User: How does a small protein grip a surface crowded with arginines, whose charged tips are well solvated by water, and also accommodate the aromatic rings and exposed loop backbone nearby? That is the problem at this site on a luciferase domain-containing protein from Actinomycetes.

The target sequence is: MSKSLRDALAGLDGVVEARSAFKDETAYWVNGKEIAHFEGERAIDIRLTRAGIRDRRQELRADPRVRLRPTASDWLTVEFAAADEEFVVALVEAAAAVHRAPTGTIAEPPPTGSDLARRRRFH

The starting 81-residue minibinder is: SRFERLLARARSLNARELREFAQANFDPDDDEEYELGMRILKRVARRLAREKGEVTEEELEEIFEEGDAADLIQLIERLEQ

Backbone model:
């Protein structure tokens, strides 16, 4: 996982880098919702939402870097190499756009402490 | 109703079987079918949570608000243990 990829993801508007509620990995949060987290060095799970995935189903299914779940899910997985950084950033931006707080409202921060621990307990 | 028939079938299934059941019965691109599947999974999860007493109603509703179908099946799997 390149430092430049992490920097690019953390630089997206409204995105906060923090710990994942699902696993012991770096994650990216928008308005209190986890929208992406790494799966080791070569994969990232992205919360594009069920509707977002449906709207792009044909495009996503055709891309060999993308793994879609067999059951309805908000998440997809991208397996990536160094050359795929811009593709990853574009998909995470799409996920961030879906989850951003409405204009004029204050975004929720990522959970910490006991709130994060509680979420981790059920994931 | 379709809901009641599908729920009756789902109540006897473990998490693995529920995953297969959901794949067989609910088109992920059909909003009404997705909502029906979610209603069924929530009912199953709620019953197990009440039987086990390990999850409060407030915690359960939090999971329901944020979770997708895969999350609910995973919760059911954990409650079965």
């Amino acid at each position: 996982m390149s430092k430049s990829l992490r920097d690019a993801l953390a630089g997206l508007d409204g995105v906060v880098e923090a710990r994942s509620a699902f696993k012991d990995e770096t994650a990216y949060w928008v308005n209190g919702k986890e929208i992406a987290h790494f799966e080791g060095e070569r994969a990232i799970d992205i919360r594009l939402t069920r509707a977002g995935i449906r709207d792009r189903r044909q495009e996503l299914r055709a891309d060999p870097r993308v793994r879609l779940r067999p059951t309805a899910s908000d998440w997809l997985t991208v397996e990536f190499a160094a050359a795929d950084e811009e593709f990853v950033v574009a998909l995470v931006e799409a996920a961030a756009a879906v989850h951003r707080a409405p204009t004029g409202t204050i975004a929720e921060p990522p959970p910490t402490g006991s709130d994060l621990a509680r979420r981790r307990r059920f994931h | 109703s379709r809901f009641e028939r599908l729920l009756a079938r789902a109540r006897s299934l473990n998490a693995r079987e529920l995953r297969e059941f959901a794949q067989a019965n609910f088109d992920p691109d059909d909003d009404e079918e997705y909502e029906l599947g979610m209603r069924i999974l929530k009912r199953v999860a709620r019953r197990l949570a009440r039987e086990k007493g390990e999850v409060t109603e407030e915690e359960l509703e939090e999971i329901f608000e944020e979770g997708d179908a895969a999350d609910l099946i995973q919760l059911i799997e954990r409650l079965e243990q």

Reply: It needs contacts that repay the cost of displacing water. All structures and binding effects here come from a prediction model, so they are presumably reasonable guesses, not measurements. Replacements always refer to the binder, and each candidate is compared with the baseline, the best design so far.

User: Take p.Asp29Lys, p.Glu59Ala, p.Glu66Met and p.Arg78Phe. Asp29, Glu59 and Glu66 form salt bridges with target Arg57, Arg121 and Lys33, respectively, while Arg78 hydrogen-bonds to the target's C-terminal backbone.

Reply: Predicted affinity decreases, so the baseline stays. The candidate has no reliable placement on the target. Removing acids and adding a lysine probably spoils the charge match.

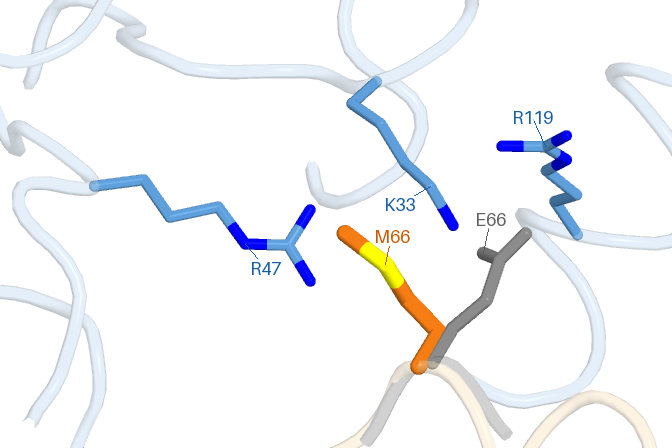
p.Glu66Met, laid onto the earlier pose near target Lys33, Arg47 and Arg119, with the old side chain gray, the new one orange and target residues blue. Here and below, any dashes link polar atoms that lie close in one sampled model; the text goes by what most predictions agree on, which may be fewer bonds.

User: What about p.Pro28Glu, p.Glu62Asp, p.Ala70Glu and p.Asp71Glu? Loop residue Pro28 contacts target Arg50 and Ala72, and Glu62 pairs with target Arg118. In helix 5, Ala70 and Asp71 only graze target Ala72 and Phe22.

Reply: This set is predicted to be advantageous and becomes the baseline. Glu28 adds a hydrogen bond to the target's Ala72 backbone, and Asp62 keeps the salt bridge. Glu70 hydrogen-bonds to target Thr71, and Glu71 rests against target Phe22. Longer reach and extra negative charge may both help.

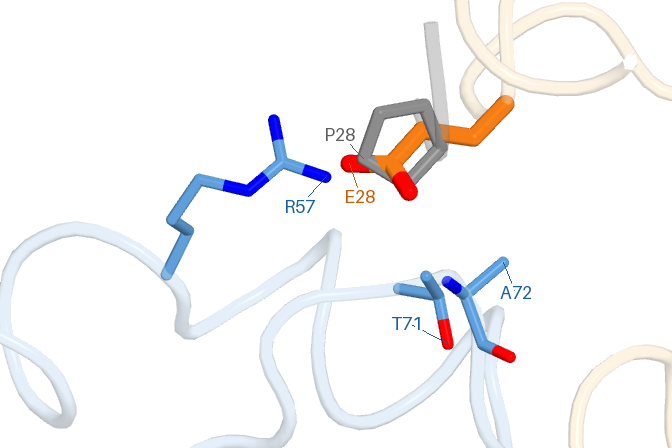
p.Pro28Glu beside target Arg57, Thr71 and Ala72.

User: Consider p.Glu28Ile, p.Glu59Pro and p.Asp68Pro. Glu28 bonds to target Arg50 and Ala72, Glu59 to target Arg121, and Asp68 to target Ser73 and Asp74.

Reply: The candidate is predicted to bind far worse and is dropped. No dependable pose emerges. Besides the lost charges, proline at 59 may distort helix 4, since it cannot donate a backbone hydrogen bond.

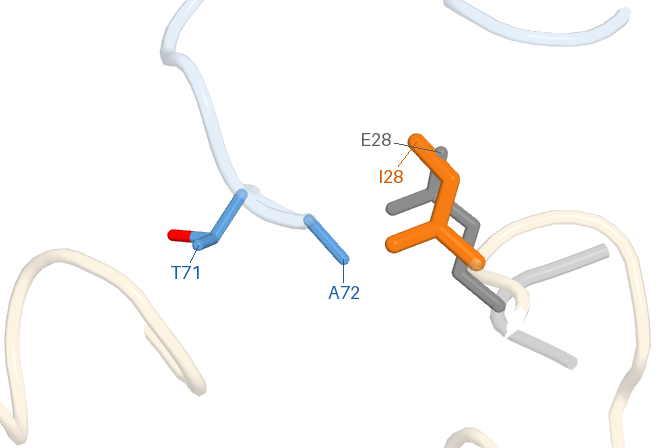
p.Glu28Ile beside target Thr71 and Ala72.

User: And p.Gln23Arg, p.Glu35Asp and p.Leu75Phe? Gln23, in helix 2, lies against target Thr71, Glu35 has no lasting partner, and Leu75 touches target Phe122.

Reply: Predicted affinity increases, and all three carry forward. Arg23 merely brushes target Pro70 and Asp35 stays unengaged, while Phe75 meets target Phe122. Aromatic packing is a plausible cause, though binder Glu70 and Glu71 also gain hydrogen bonds.

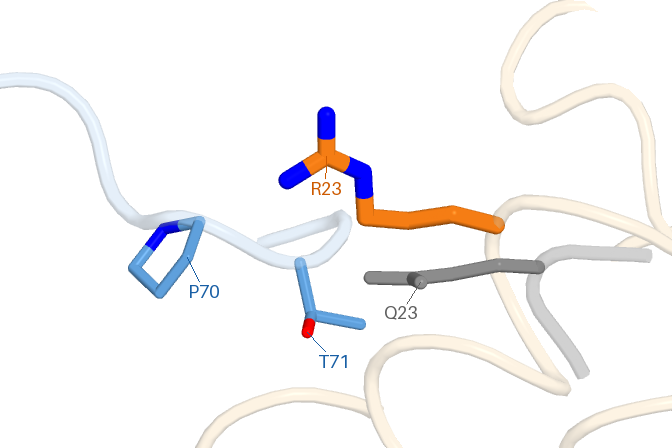
p.Gln23Arg beside target Pro70 and Thr71.

User: Try p.Arg23Gln, p.Ile40Val and p.Asp68Gly. Arg23 skims target Pro70, and Ile40 makes no regular target contact. Asp68 hydrogen-bonds to the target loop but sits near the like charge of target Asp74.

Reply: These are predicted to be tolerated, with no clear change, so the baseline stands. Gln23 bonds to the target's Pro70 backbone, Val40 stays out of contact, and Gly68 sheds both bonds and repulsion. Binder Glu66 loses its salt bridges, perhaps offsetting any gain.

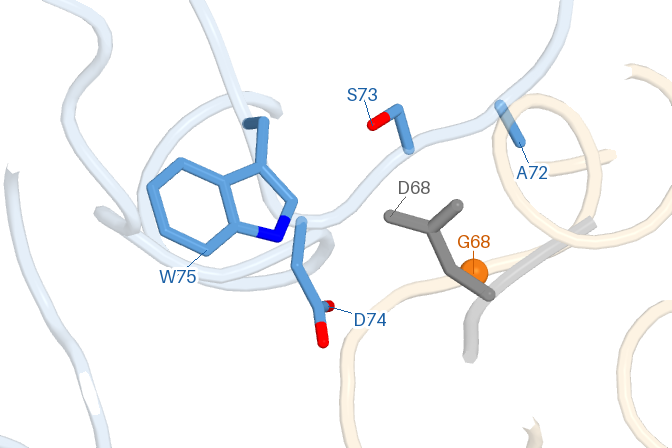
p.Asp68Gly beside target Ala72, Ser73, Asp74 and Trp75.

User: Suppose p.Arg23Gln comes with p.Glu66Gln. Arg23 is at the edge of target Pro70, and loop residue Glu66 pairs with target Lys33 and Arg47.

Reply: That is predicted to be damaging and is not kept. Gln23 again bonds to target Pro70. Gln66 retains a backbone bond to target Arg47, but its neutral amide cannot form salt bridges, a likely cost in this setting.

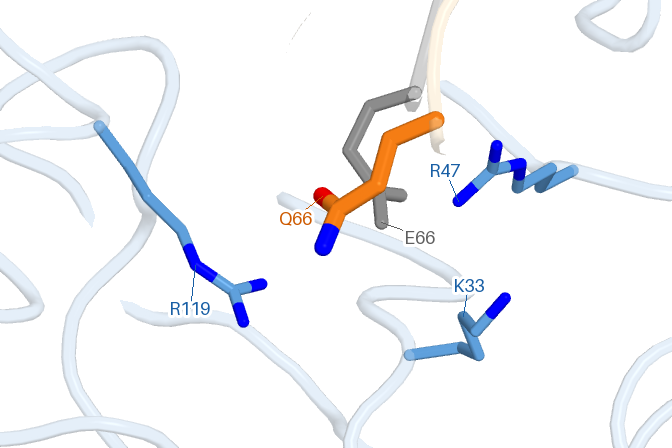
p.Glu66Gln beside target Lys33, Arg47 and Arg119.

User: How do p.Arg19Val, p.Asp31Glu and p.Glu59Met fare? Arg19 touches target Pro70, and Asp31 bridges target Arg50 and Arg54. Glu59 pairs with target Arg121 and lies along Arg118 and Phe122.

Reply: Predicted affinity decreases sharply, leaving the baseline in place. Val19 loses contact, while Glu31 preserves its bridges. Met59 keeps some packing but no longer holds target Arg121, suggesting that bulk cannot substitute for charge here.

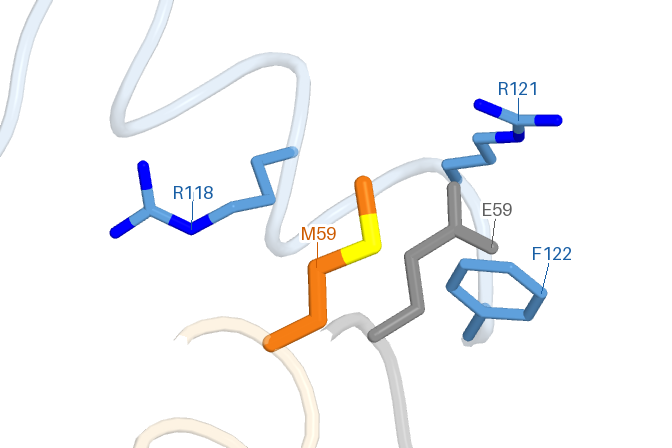
p.Glu59Met beside target Arg118, Arg121 and Phe122.

User: What of p.Ala22Phe with p.Arg23Gln? Ala22 has no stable target contact, and Arg23 only grazes target Pro70.

Reply: Predicted binding is essentially unchanged, so neither is adopted. Gln23 makes its bond to target Pro70, but the binder's new Phe22 hardly reaches target Thr71 and probably buries little surface.

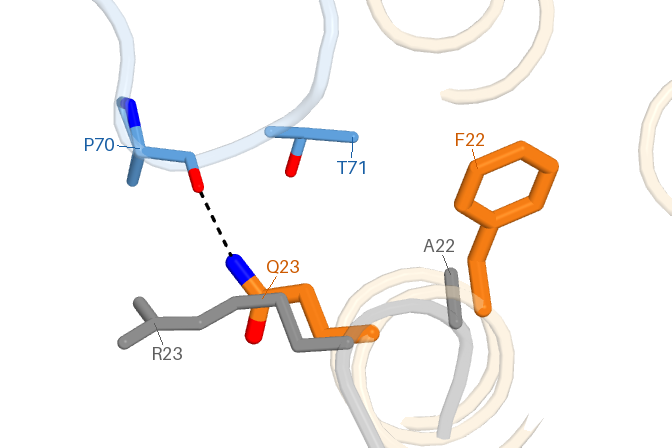
p.Arg23Gln and p.Ala22Phe beside target Pro70 and Thr71.

User: Now combine p.Ala22Phe, p.Ile63Gly and p.Glu66Gln. Ala22 is unengaged, Ile63 rests on target Phe122, and Glu66 bridges target Lys33 and Arg47.

Reply: This candidate is predicted to bind better and becomes the baseline. Binder Phe22 settles on target Thr71, and Gln66 lies against target Lys33 and Arg119. Gly63 nearly vacates target Phe122, which binder Phe64 and Leu72 now contact. That repacking may outweigh the lost salt bridges, but no replacement is isolated.

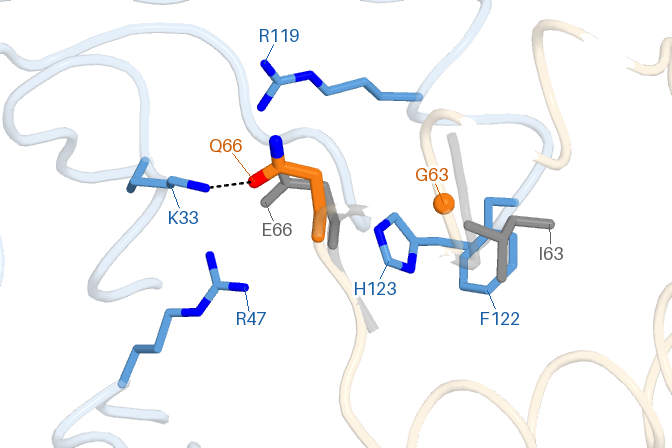
p.Glu66Gln and p.Ile63Gly beside target Lys33, Arg47, Arg119, Phe122 and His123.

User: Take p.Arg19Gln, p.Glu59Arg, p.Asp62Ala and p.Arg78Gln. Arg19 touches target Pro70, Glu59 and Asp62 pair with target Arg121 and Arg118, and Arg78 bonds to the backbone of target Phe122 and His123.

Reply: The set is predicted to be severely damaging and is discarded. Gln19 bonds to target Thr71, and Gln78 keeps only the Phe122 bond. Arg59 and Ala62 give up their salt bridges, and a positive charge facing arginines probably compounds the loss.

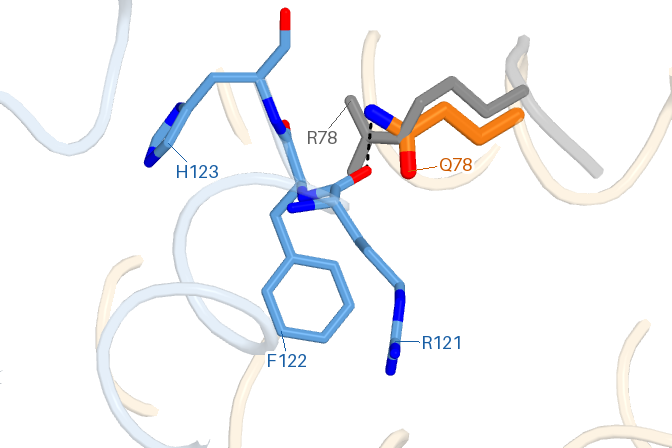
p.Arg78Gln, with the old binder laid onto the new pose, beside target Arg121, Phe122 and His123.

User: What happens with p.Asp29Tyr, p.Val55Glu and p.Arg78Phe? Asp29 contacts target Arg54 and pairs with Arg57, Val55 brushes target Arg121, and Arg78 holds the target's terminal backbone.

Reply: Predicted affinity decreases greatly, so the baseline remains. The complex has no trustworthy arrangement. The rings can reproduce neither Asp29's charge nor Arg78's side-chain hydrogen bonds, which may explain it.

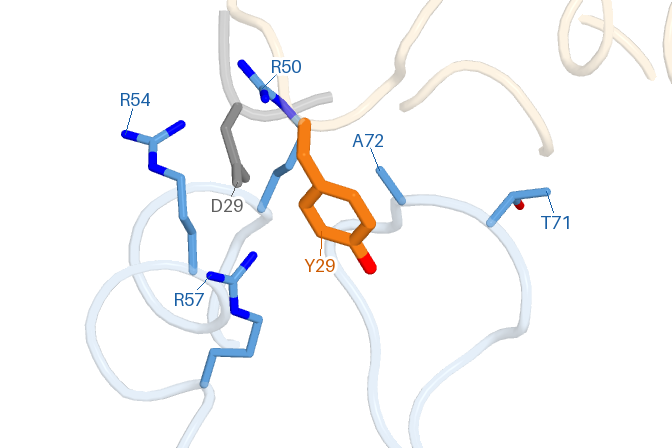
p.Asp29Tyr beside target Arg50, Arg54, Arg57, Thr71 and Ala72.

User: Consider p.Arg19His, p.Arg23Asp and p.Asp62Tyr. Arg19 and Arg23 both contact target Pro70, the latter through a hydrogen bond, and Asp62 pairs with target Arg118.

Reply: This one is predicted to bind worse and is set aside. His19 bonds to target Thr71 and Tyr62 to target Arg119, while Asp23 hardly engages. The new bonds apparently fail to repay the lost salt bridge and loop contacts.

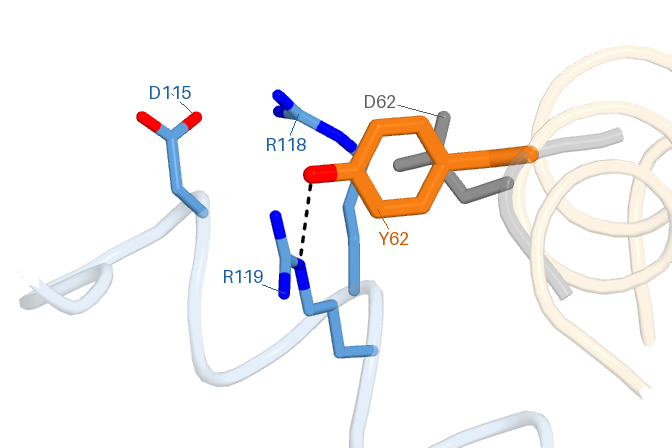
p.Asp62Tyr beside target Asp115, Arg118 and Arg119.

User: And p.Glu54Lys, p.Glu59Asp, p.Gln66Gly and p.Glu71Pro? Glu54's backbone and Glu59's side chain hold target Arg121. Gln66 contacts target Lys33, Arg47 and Arg119, and Glu71 hydrogen-bonds to target Trp75.

Reply: Together they are predicted to be very damaging, and none is retained. Asp59 bridges target Arg118 and Arg121, but Lys54 disengages, Gly66 keeps only its backbone bond, and Pro71 loses target Trp75. The binder shifts, so local ion pairs seem unable to rescue the wider fit.

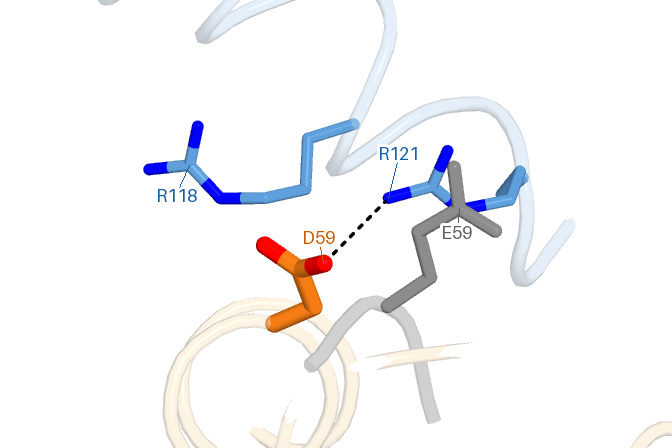
p.Glu59Asp beside target Arg118 and Arg121.

User: Try p.Arg23Gln with p.Asp68Gly on this baseline. Arg23 bonds to target Pro70, and Asp68 bonds to target Ser73 and the Asp74 backbone, close to that residue's negative charge.

Reply: Predicted affinity increases, making this the baseline. Gln23 bonds to both target Pro70 and Thr71, and Gly68 removes the like-charge contact. Relief of repulsion may help, but the pair made no clear difference earlier alongside p.Ile40Val, so context appears to matter.

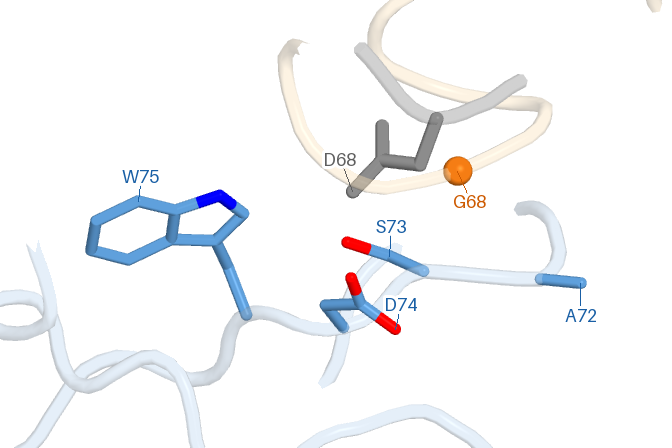
p.Asp68Gly beside target Ala72, Ser73, Asp74 and Trp75.

User: How about p.Glu28Asn, p.Glu70Asp and p.Phe75Asp? Glu28 bonds to target Arg50 and Ala72, Glu70 spans target Arg69 through Ala72, and Phe75 sits against target Phe122.

Reply: The candidate is predicted to bind much worse and is rejected. The shorter Asn28 and Asp70 lose hydrogen bonds to target Ala72 and Thr71, respectively. Asp75 bonds to target His123, but a carboxylate is probably a poor partner for the neighboring Phe122 ring.

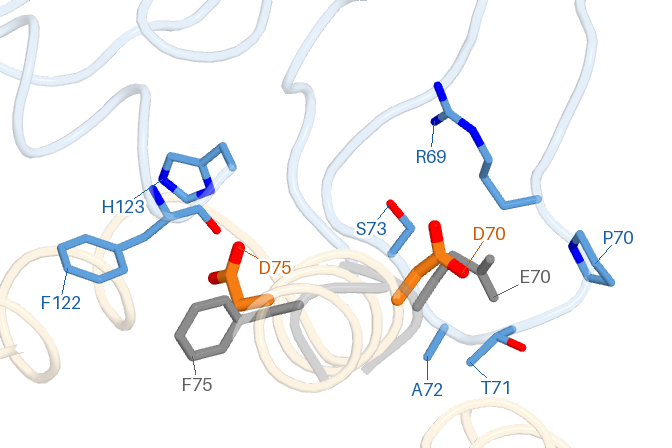
p.Glu70Asp and p.Phe75Asp beside target Arg69, Pro70, Thr71, Ala72, Ser73, Phe122 and His123.

User: What about p.Glu59Tyr and p.Glu71Val? Glu59 pairs with target Arg121, while Glu71 pairs with target Arg69 and contacts Ser73 and Trp75.

Reply: Predicted affinity decreases steeply, and the baseline holds. Tyr59 preserves the packing and bonds to the target's Arg121 backbone, while Val71 makes only glancing contacts. Both salt bridges vanish, the likeliest cause.

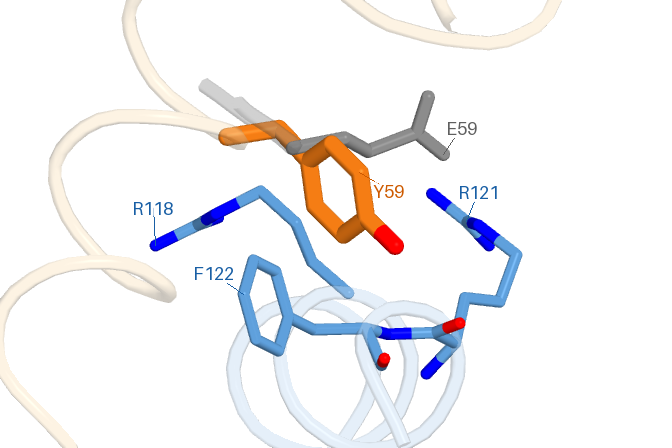
p.Glu59Tyr beside target Arg118, Arg121 and Phe122.

User: Which design is best overall, and what does this target want?

Reply: The current baseline is predicted to bind far better than the start, with a confidently modelled interface.

Its sequence is: SRFERLLARARSLNARELREFFQANFDEDDDEEYDLGMRILKRVARRLAREKGEVTEEELEDGFEQGGAEELIQFIERLEQ

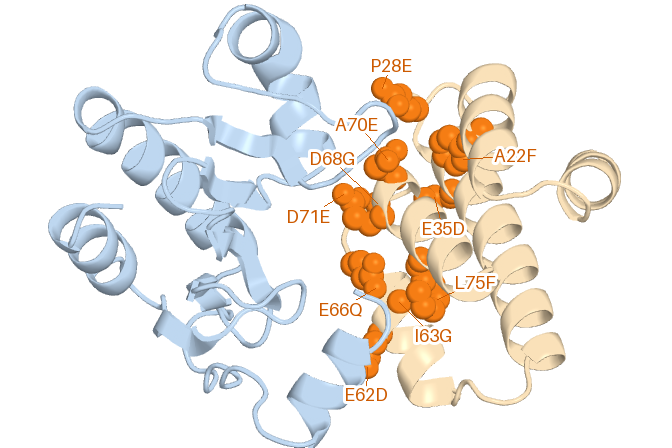
The whole final complex, with the target pale blue, the binder pale orange and side chains that differ from the start shown as orange spheres.

The predictions favor acids facing the target's basic residues: binder Asp29 and Asp31 at Arg50, Arg54 and Arg57, Glu59 and Asp62 at Arg121 and Arg118, Glu65 at Lys33, and Glu71 at Arg69. Every candidate replacing Glu59 is predicted to bind worse, although each carries other changes.

Along the target loop from Pro70 to Asp74, they favor hydrogen bonds from binder Gln23, Glu28 and Glu70, plus backbone pairing through Gly67, Ala69 and Glu70. Target Phe122 suits nonpolar neighbors such as binder Val55, Phe75 and Leu79, with Arg78 holding its backbone. Glycines at binder positions 63 and 68 and Gln66 are favored only in particular combinations.

The predictions argue against removing or reversing the arginine-facing charges, shortening the glutamates at 28 and 70, adding prolines to interface helices, or putting an acid at 75. Since replacements come in groups, these patterns are firmer than the verdict on any single residue.